# Design review: a minibinder against a MazG-like protein

The surface this binder covers is helical and has two characters. One stretch is lined with aspartates and glutamates, while the other offers leucines, isoleucine and methionine, with charged residues at its edges. It belongs to a MazG-like nucleotide pyrophosphohydrolase family protein from Streptomycetaceae.

Target sequence: MSGRTWQDLRERLHDLSDLGDEMHADMEWGQARLLFAITATMAADACQLARDLETELLNLAAENGVPLPPLDLGGGS

The starting binder, 68 residues in four helices: SIEEIKAILRKWISSFAARGKKKLLKRFIGALAALSEDEEFIKSLGITEEEYKALVEELAREVERAMQ

The predicted pose of the binder on its target:
């Protein structure tokens, strides 16, 4: 997990924020289309990293005998 | 046109380089390279896949030099 840490995820989110700073209401259609496609691609990569980190956390907890908190998604009463 | 697309992308690359955003530049180029697989995206630009890939390689070399 050396290159895939919560710090790396945080940096990817900051990069997306910096990319978002280029967005403005009067962008031309061509500019907006390019920027949205690039943003979506970078966002998908960050999303996958977050999922991988969650999986690794759960695997480590199981391997080390750490009790997992009850999962409550708010859908069960 | 490809020259209009290139100008837009270079403007963003220049801005990021001037602000010292090296990691963003690498991810930006990486995203452009990944979009080479998106036929609908490339079609929407009005250029060929070959023109798009050549554009990305040109910009990647420019980013590489800017990070030196």
């Amino acid at each position: 997990m050396s290159g895939r840490t919560w710090q790396d995820l945080r940096e990817r989110l900051h990069d997306l924020s910096d990319l978002g700073d280029e967005m403005h209401a009067d962008m031309e259609w061509g500019q907006a289309r390019l920027l949205f496609a690039i943003t979506a691609t970078m966002a998908a990569d960050a999303c996958q990293l977050a999922r991988d980190l969650e999986t690794e956390l759960l695997n480590l907890a199981a391997e080390n005998g750490v009790p997992l908190p009850p999962l409550d998604l708010g859908g069960g009463s | 046109s490809i020259e209009e697309i290139k100008a837009i992308l270079r403007k963003w690359i220049s801005s990021f380089a001037a602000r010292g955003k090296k990691k963003l530049l690498k991810r930006f180029i990486g995203a452009l390279a990944a979009l080479s697989e998106d036929e609908e995206f490339i079609k929407s630009l009005g250029i060929t896949e070959e023109e798009y890939k050549a554009l990305v390689e040109e910009l990647a070399r420019e980013v590489e030099r800017a990070m030196q």

All structures and binding outcomes here are computed, not measured. Each trial makes substitutions in the parent, the best binder so far, and they are discarded unless said to carry forward.

## The acidic stretch and the binder's first loop

Trial 1 changes Lys21 to Glu, Arg27 to Lys and Leu45 to Lys. In the parent, Lys21 pairs with target Asp18, Arg27 pairs with target Asp8 and Asp15, and Leu45 rests on target Leu34. The variant ranks far lower. It has no reliable modelled placement, so contacts cannot explain the loss, although a glutamate facing target Asp18 would plausibly be repelled.

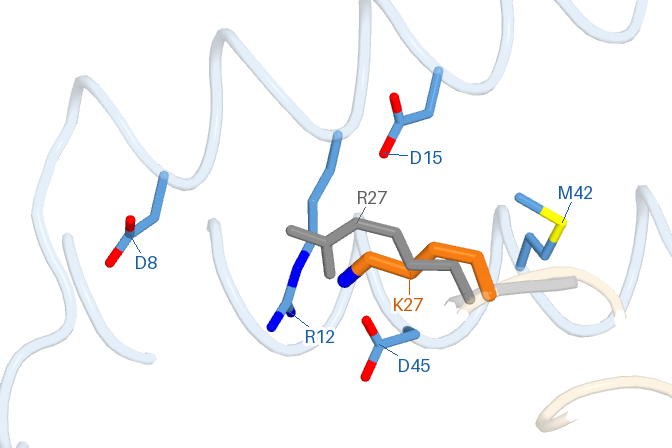
Binder Arg27 (gray) to Lys (orange), with target Asp8, Arg12 and Asp15 in blue. Each close-up shows one of several predicted models, with close polar atoms joined by dashes; the description keeps to bonds found in a majority of the models.

Trial 2 substitutes Trp12 to Phe, Lys21 to Gly and Ala66 to Ile. Trp12 lies against target Glu22, Gln31, Leu34 and Leu35, Lys21 bridges to target Asp18, and Ala66 has no lasting contact. The result is a predicted loss. Phe12 keeps only target Glu22 and Leu35, and Gly21 gives up the salt bridge. Either change could be responsible.

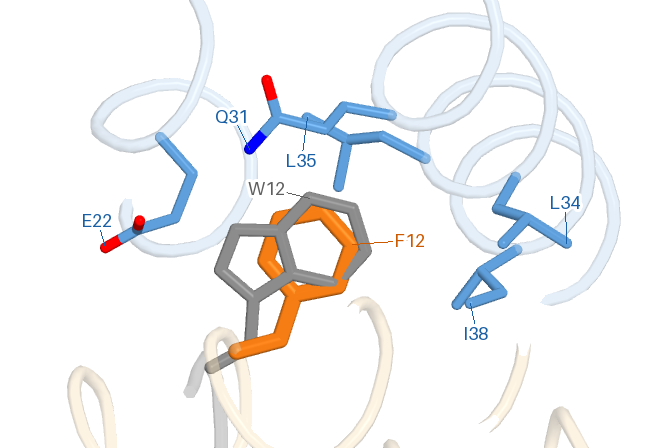
Binder Trp12 to Phe, beside target Glu22, Gln31, Leu34 and Leu35.

## The hydrophobic patch and its edges

Trial 3 makes two substitutions in helix 2, Phe28 to Met and Ala34 to Lys. Phe28 contacts target Leu19 and Ile38, while Ala34 only grazes target Thr41. The modelled interface improves, and both carry forward. Met28 keeps the same partners, and Lys34 lies along target Thr41 to form a salt bridge with target Asp45. That new charge pair is the likelier cause, though it is not tested alone.

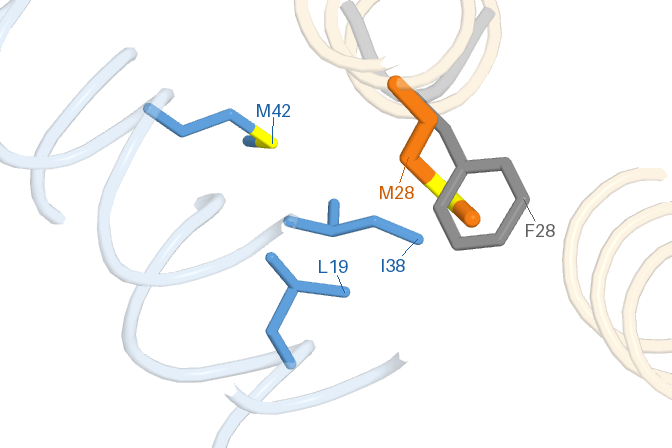
Binder Phe28 to Met, with target Leu19, Ile38 and Met42.

Trial 4 changes Trp12 to Phe and Phe16 to Ile in helix 1. Trp12 spans target Glu22, Gln31, Leu34 and Leu35, and Phe16 covers target Asp18, Leu19 and Glu22. The ranking hardly moves. Phe12 retains target Gln31 and Leu35, and Ile16 only target Glu22. New hydrogen bonds, from binder Ser15 to target Glu22 and from binder Arg19 to the target's Asp18 backbone, may offset the lost packing.

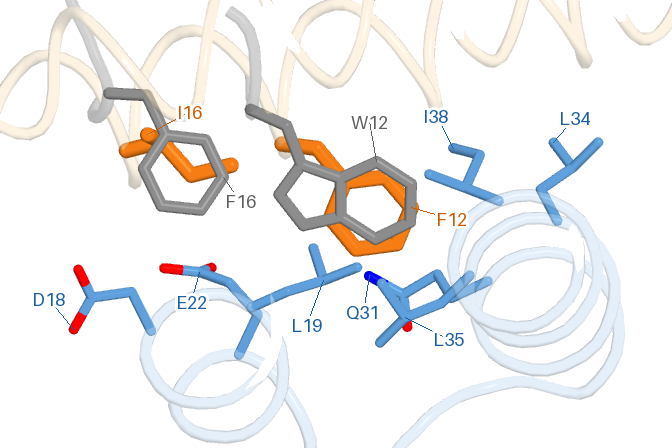
Binder Trp12 to Phe and Phe16 to Ile, near target Leu19, Glu22, Gln31 and Leu35.

Trial 5 takes Ala31 to Tyr and Ser44 to Trp. Ala31 sits against target Thr41, and Ser44, in helix 3, hydrogen-bonds to target Arg33. This design is predicted to bind far worse. Tyr31 extends to target Met42 and Asp45, and Trp44 leans on target Gly30 and Arg33 without the hydrogen bond. Binder Arg27 meanwhile loses target Asp8 and Met42, suggesting that the added bulk disturbs existing interactions.

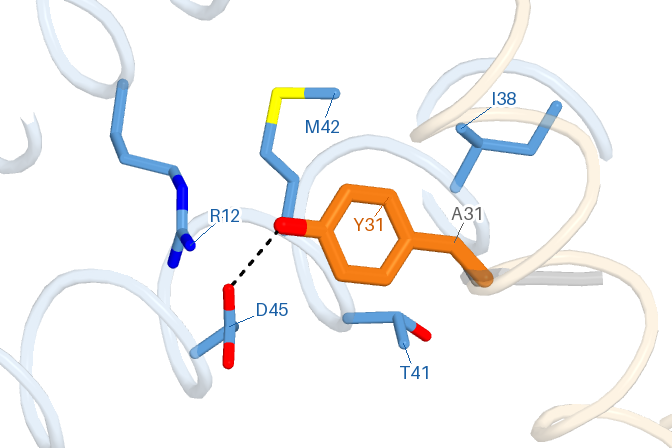
Binder Ala31 to Tyr, with target Thr41, Met42 and Asp45.

Trial 6 combines Lys23 to Ser, Met28 to Phe and Leu35 to Met. Lys23 pairs with target Glu11, Met28 touches target Leu19 and Ile38, and binder Leu35 touches target Ala37. The combination is computed to be favorable and becomes the parent. Ser23 hydrogen-bonds to target Glu11 and Asp15, and binder Arg27 gains a salt bridge to that glutamate. Phe28 keeps the same partners, while flexible Met35 spreads over target Ala37, Ile38 and Thr41. Both the polar network and the wider packing may contribute.

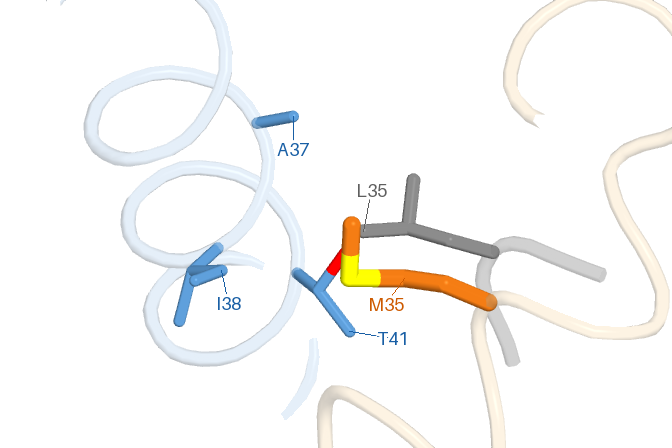
Binder Leu35 to Met, against target Ala37, Ile38 and Thr41.

## The rim and the binder's outer surface

In trial 7, the substitutions are Ala33 to Glu, Ser36 to Ala and Glu49 to Lys, none at a position in steady contact with the target. Predicted binding is essentially unchanged. The new side chains also stay out of the interface, which probably explains why.

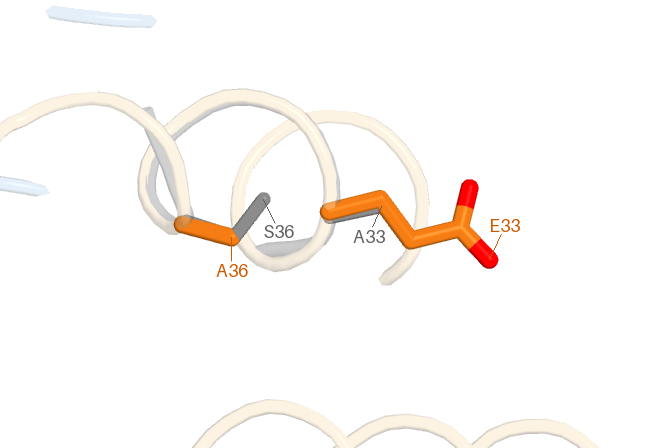
Binder Ala33 to Glu and Ser36 to Ala, with no target residue near enough to draw.

Trial 8 changes Leu9 to Ser, Lys21 to Val and Leu32 to Val. The old residues meet target Leu34, Asp18 and Ile38, respectively. The modelled interface deteriorates. Val32 still reaches target Ile38, but Ser9 and Val21 only skim the surface, and binder Phe28 loses target Leu19. Thinner packing and the missing lysine charge are both plausible causes, even though binder Arg19 picks up a salt bridge to target Asp18.

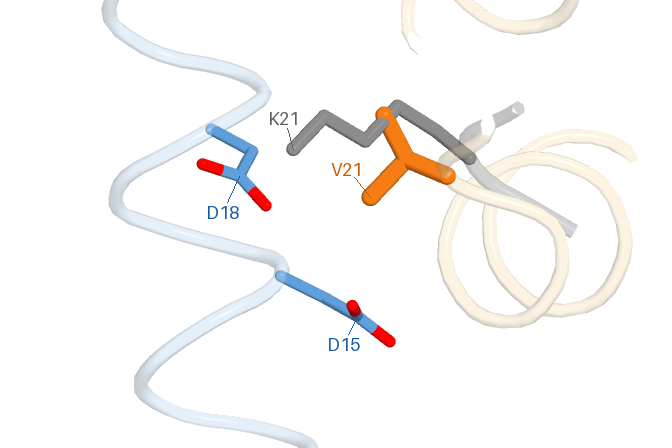
Binder Lys21 to Val, near target Asp15 and Asp18.

Trial 9 introduces Lys11 to Glu and Ala66 to Glu, replacing residues with no persistent target contact. The variant ranks about level with the parent. Neither glutamate engages the target, so extra negative charge seems tolerable outside the interface.

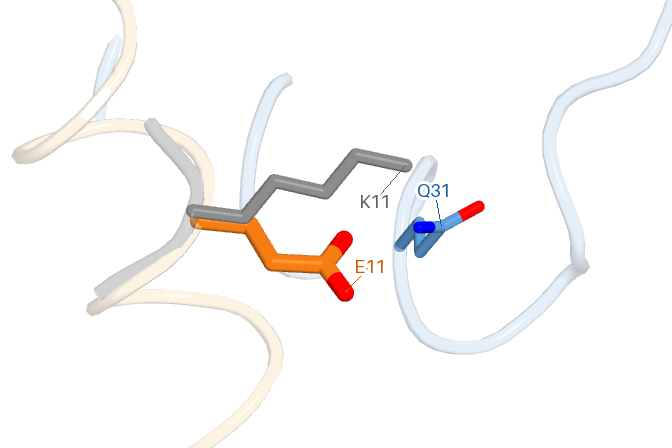
Binder Lys11 to Glu, with target Gln31.

Trial 10 makes Gly30 to Ala, Met35 to Leu and Glu49 to Lys in the binder. Only Met35 touches the target, at Ala37, Ile38 and Thr41. There is no clear predicted gain or loss. The leucine holds target Ala37 and Ile38, suggesting that either hydrophobic side chain serves here.

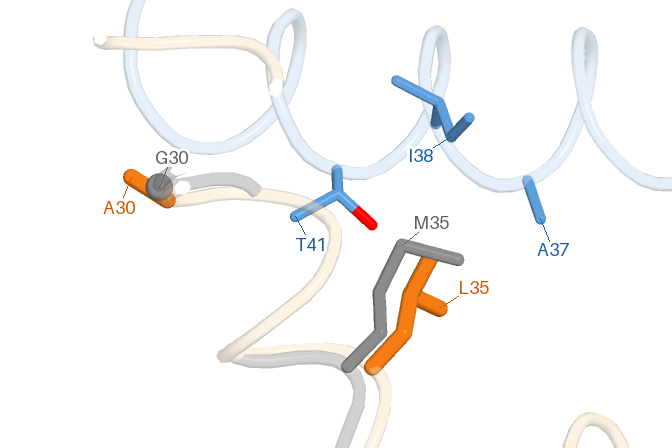
Binder Met35 to Leu and Gly30 to Ala, with target Ala37, Ile38 and Thr41.

## Binder helices 1 and 2 across the site

Trial 11 pairs Leu24 to Arg with Ser44 to Trp. Leu24 nestles among target Asp15, Asp18 and Leu19, and Ser44 hydrogen-bonds to target Arg33. A large predicted loss follows. Arg24 forms salt bridges with both aspartates but leaves target Leu19, and binder Ser23 loses its bond to target Asp15. Trp44 trades its position's hydrogen bond for packing on target Arg33 and Leu34. The new charge pairs apparently cannot repay these losses, though either substitution could dominate.

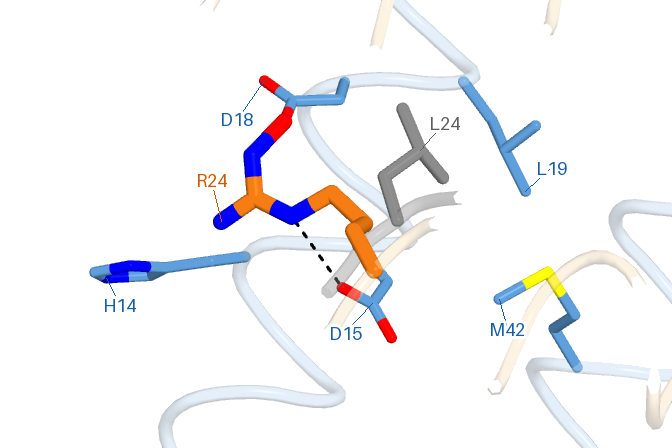
Binder Leu24 to Arg, among target Asp15, Asp18 and Leu19.

Trial 12 changes Phe16 to Tyr, Ser23 to Thr and Arg27 to Ala. Phe16 contacts target Leu19 and Glu22, Ser23 bonds to target Glu11 and Asp15, and Arg27 bridges target Asp8, Glu11 and Asp15. The set is computed to be strongly unfavorable. Tyr16 and Thr23 preserve their predecessors' contacts, whereas Ala27 touches only target Met42. The vanished salt bridges are the most likely reason.

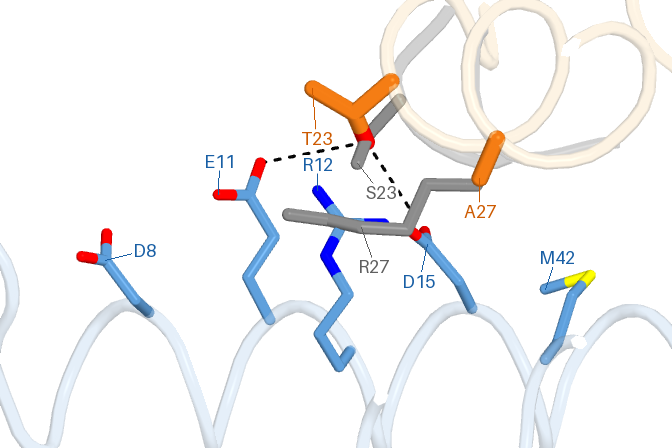
Binder Arg27 to Ala and Ser23 to Thr, facing target Asp8, Glu11, Asp15 and Met42.

Trial 13 joins Trp12 to Phe and Phe16 to Ile with Ala31 to Thr. The aromatics together cover target Leu19, Glu22, Gln31, Leu34 and Leu35, and Ala31 meets target Thr41. The design ranks higher, and all three carry forward. Phe12 and Ile16 release target Leu34 and Leu19, the hydrogen bonds from binder Ser15 and Arg19 seen in trial 4 reappear, and Thr31 stays on target Thr41. Since the helix 1 pair was neutral in trial 4, a snugger fit of threonine may be the difference, but that trial had another parent.

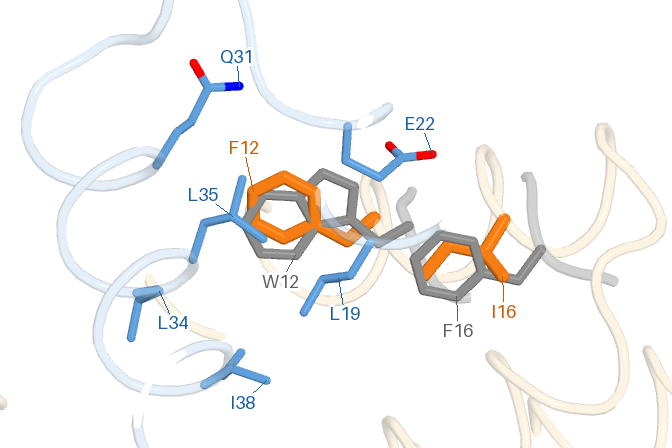
Binder Trp12 to Phe and Phe16 to Ile, with target Leu19, Glu22, Gln31, Leu34 and Leu35.

Trial 14 substitutes Ser15 to Arg, Ser23 to Lys and Leu24 to Glu. Ser15 bonds to target Glu22 and Ser23 to target Glu11 and Asp15, while Leu24 fits among target Asp15, Asp18, Leu19 and Met42. The modelled interface deteriorates sharply. The binder sits differently, with Arg15 pairing with target Asp15 and Asp18, Lys23 disengaged, and Glu24 beside target Arg12 and Asp45. A carboxylate probably cannot settle in the leucine's partly acidic site.

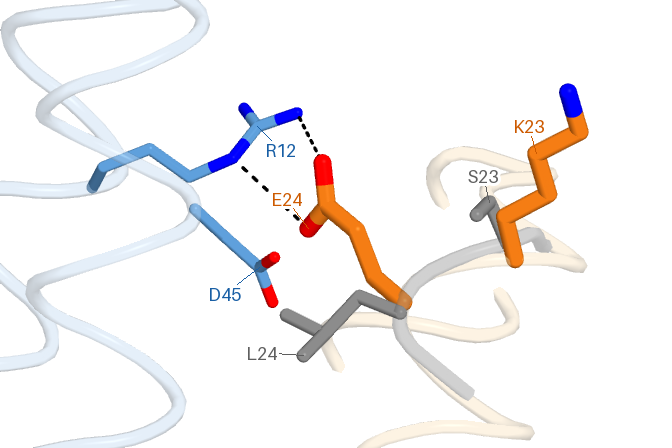
Binder Leu24 to Glu and Ser23 to Lys, with the parent laid onto the new pose near target Arg12 and Asp45.

Trial 15 takes Ser15 to His, Lys21 to Ser and Thr31 to Ala, at positions contacting target Glu22, Asp18 and Thr41, respectively. The variant is predicted to bind worse. Each new residue keeps that partner, but Ser21 offers a hydrogen bond in place of a salt bridge, and binder Arg19 loses target Asp21. Weaker charge pairing may explain the result, perhaps together with the loss of threonine.

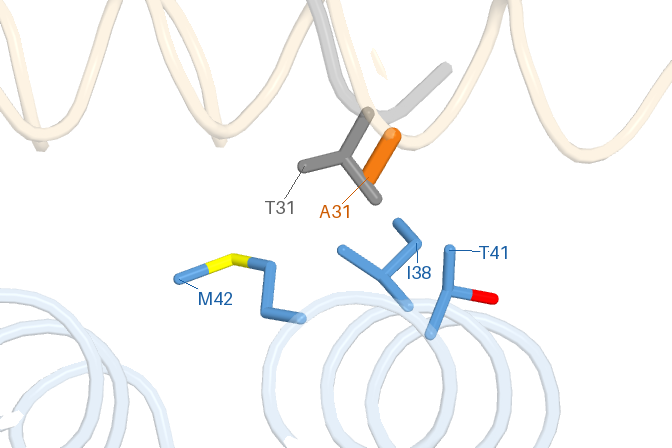
Binder Thr31 to Ala, beside target Ile38, Thr41 and Met42.

## Around target Asp15 and Leu34

Trial 16 changes Leu9 to Trp, Leu24 to Tyr and Arg27 to Gln. Leu9 touches target Leu34, Leu24 fills the site around target Leu19, and Arg27 pairs with target Asp8, Glu11 and Asp15. The design ranks far below its parent. No dependable arrangement of the complex emerges, so crowding by the rings and loss of the positive charge remain conjectures.

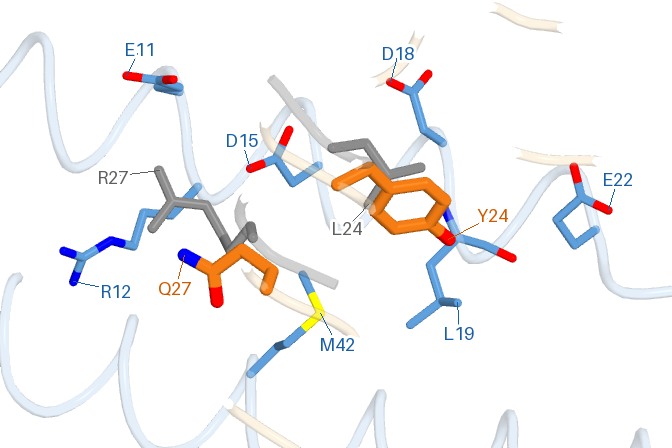
Binder Leu24 to Tyr and Arg27 to Gln, with target Glu11, Asp15, Asp18 and Leu19.

Trial 17 combines Ser15 to Asn, Ser23 to Tyr and Arg27 to Tyr. Ser15 bonds to target Glu22, while Ser23 and Arg27 share target Glu11 and Asp15, the arginine also reaching target Asp8. The predicted loss is large. Asn15 keeps its hydrogen bond, but Tyr23 makes only glancing contact. Tyr27 lies against target Arg12, Asp15 and Met42 and hydrogen-bonds to the target's Asp45 and Met42 backbone. A neutral ring seems a poor replacement for a cation among these acids.

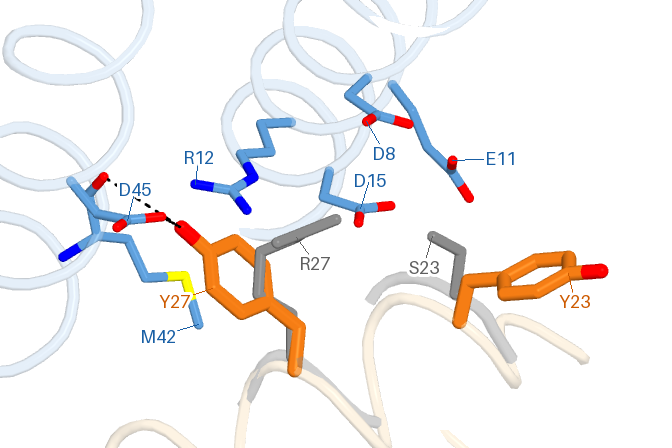
Binder Arg27 to Tyr and Ser23 to Tyr, near target Glu11, Asp15, Met42 and Asp45.

Trial 18 makes Phe12 to Trp, Arg19 to Lys and Lys21 to Leu. Phe12 touches target Glu22, Gln31 and Leu35, Arg19 engages target Asp21, Glu22 and the Asp18 backbone, and Lys21 pairs with target Asp18. These substitutions are computed to be unfavorable. Trp12 regains target Leu34, but Lys19 holds only target Glu22, Leu21 merely rests on target Asp18, and binder Arg27 loses target Asp8. The reduced charge network is the probable cost.

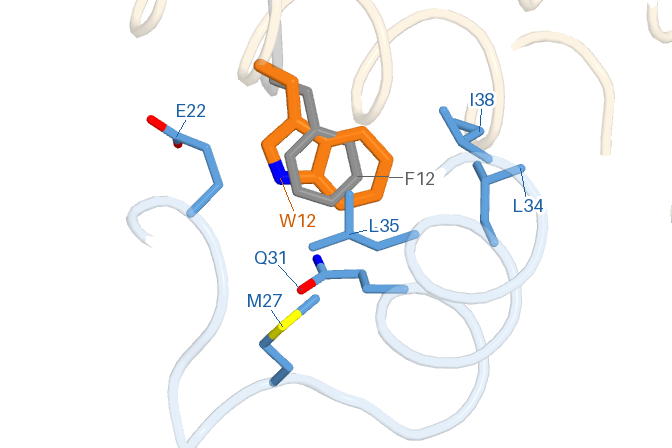
Binder Phe12 to Trp, against target Glu22, Gln31, Leu34 and Leu35.

Trial 19 changes Leu24 to Glu, Leu32 to Val and Ser44 to Gln. Leu24 contacts target Asp15, Asp18, Leu19 and Met42, Leu32 meets target Ile38, and Ser44 bonds to target Arg33. The variant is predicted to bind far worse. Its placement is too uncertain to read contacts from, but repulsion between Glu24 and the target's aspartates would agree with trial 14.

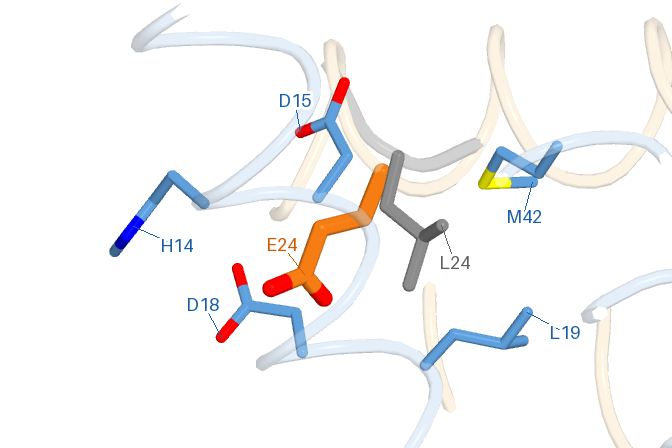
Binder Leu24 to Glu, with the variant laid onto the parent's pose beside target Asp15, Asp18, Leu19 and Met42.

## The interface as a whole

The best design comes from trial 13 and ranks far higher than the start, with a confidently modelled interface. It carries Trp12 to Phe, Phe16 to Ile, Lys23 to Ser, Ala31 to Thr, Ala34 to Lys and Leu35 to Met.

Its sequence: SIEEIKAILRKFISSIAARGKKSLLKRFIGTLAKMSEDEEFIKSLGITEEEYKALVEELAREVERAMQ

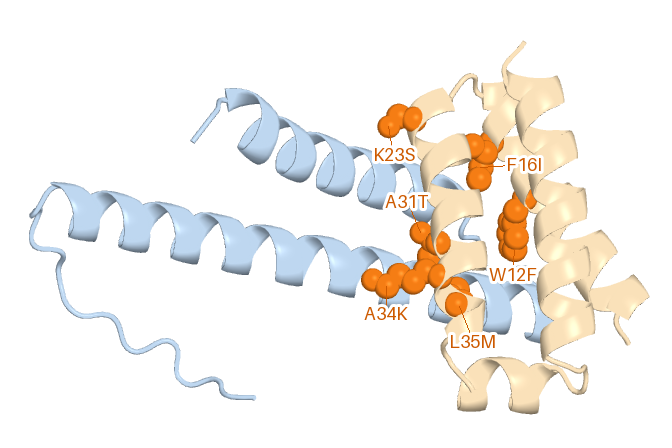
The final complex, with the target pale blue, the binder pale orange and side chains that differ from the start as orange spheres.

The predictions favor positive charges placed to meet the target's acids, although every trial changes several residues and individual roles are inferred. Binder Arg27 serves target Asp8, Glu11 and Asp15, Lys21 serves target Asp18, Arg19 serves target Asp21 and Glu22, and Lys34 serves target Asp45. Small hydrogen-bonding residues at binder positions 15, 23 and 44 complete the polar contacts.

Between these, the predictions favor moderate hydrophobic side chains on the binder: leucine at 24 and 32, phenylalanine or methionine at 28, and methionine or leucine at 35, with a compact threonine at 31. Binder Ile8, Leu9 and Phe41 cover target Leu34, and positions 12 and 16 accept somewhat smaller hydrophobic residues. Positions outside the interface appear tolerant.

The changes to avoid are replacing binder Arg27, putting a charge or a ring at 24, and removing the positive charge at 21. Larger side chains at 44 and tyrosine at 31 also appear only in designs with large predicted losses. On this target, a new contact seems to be worth little if it displaces the leucine at 24 or the salt bridges around it.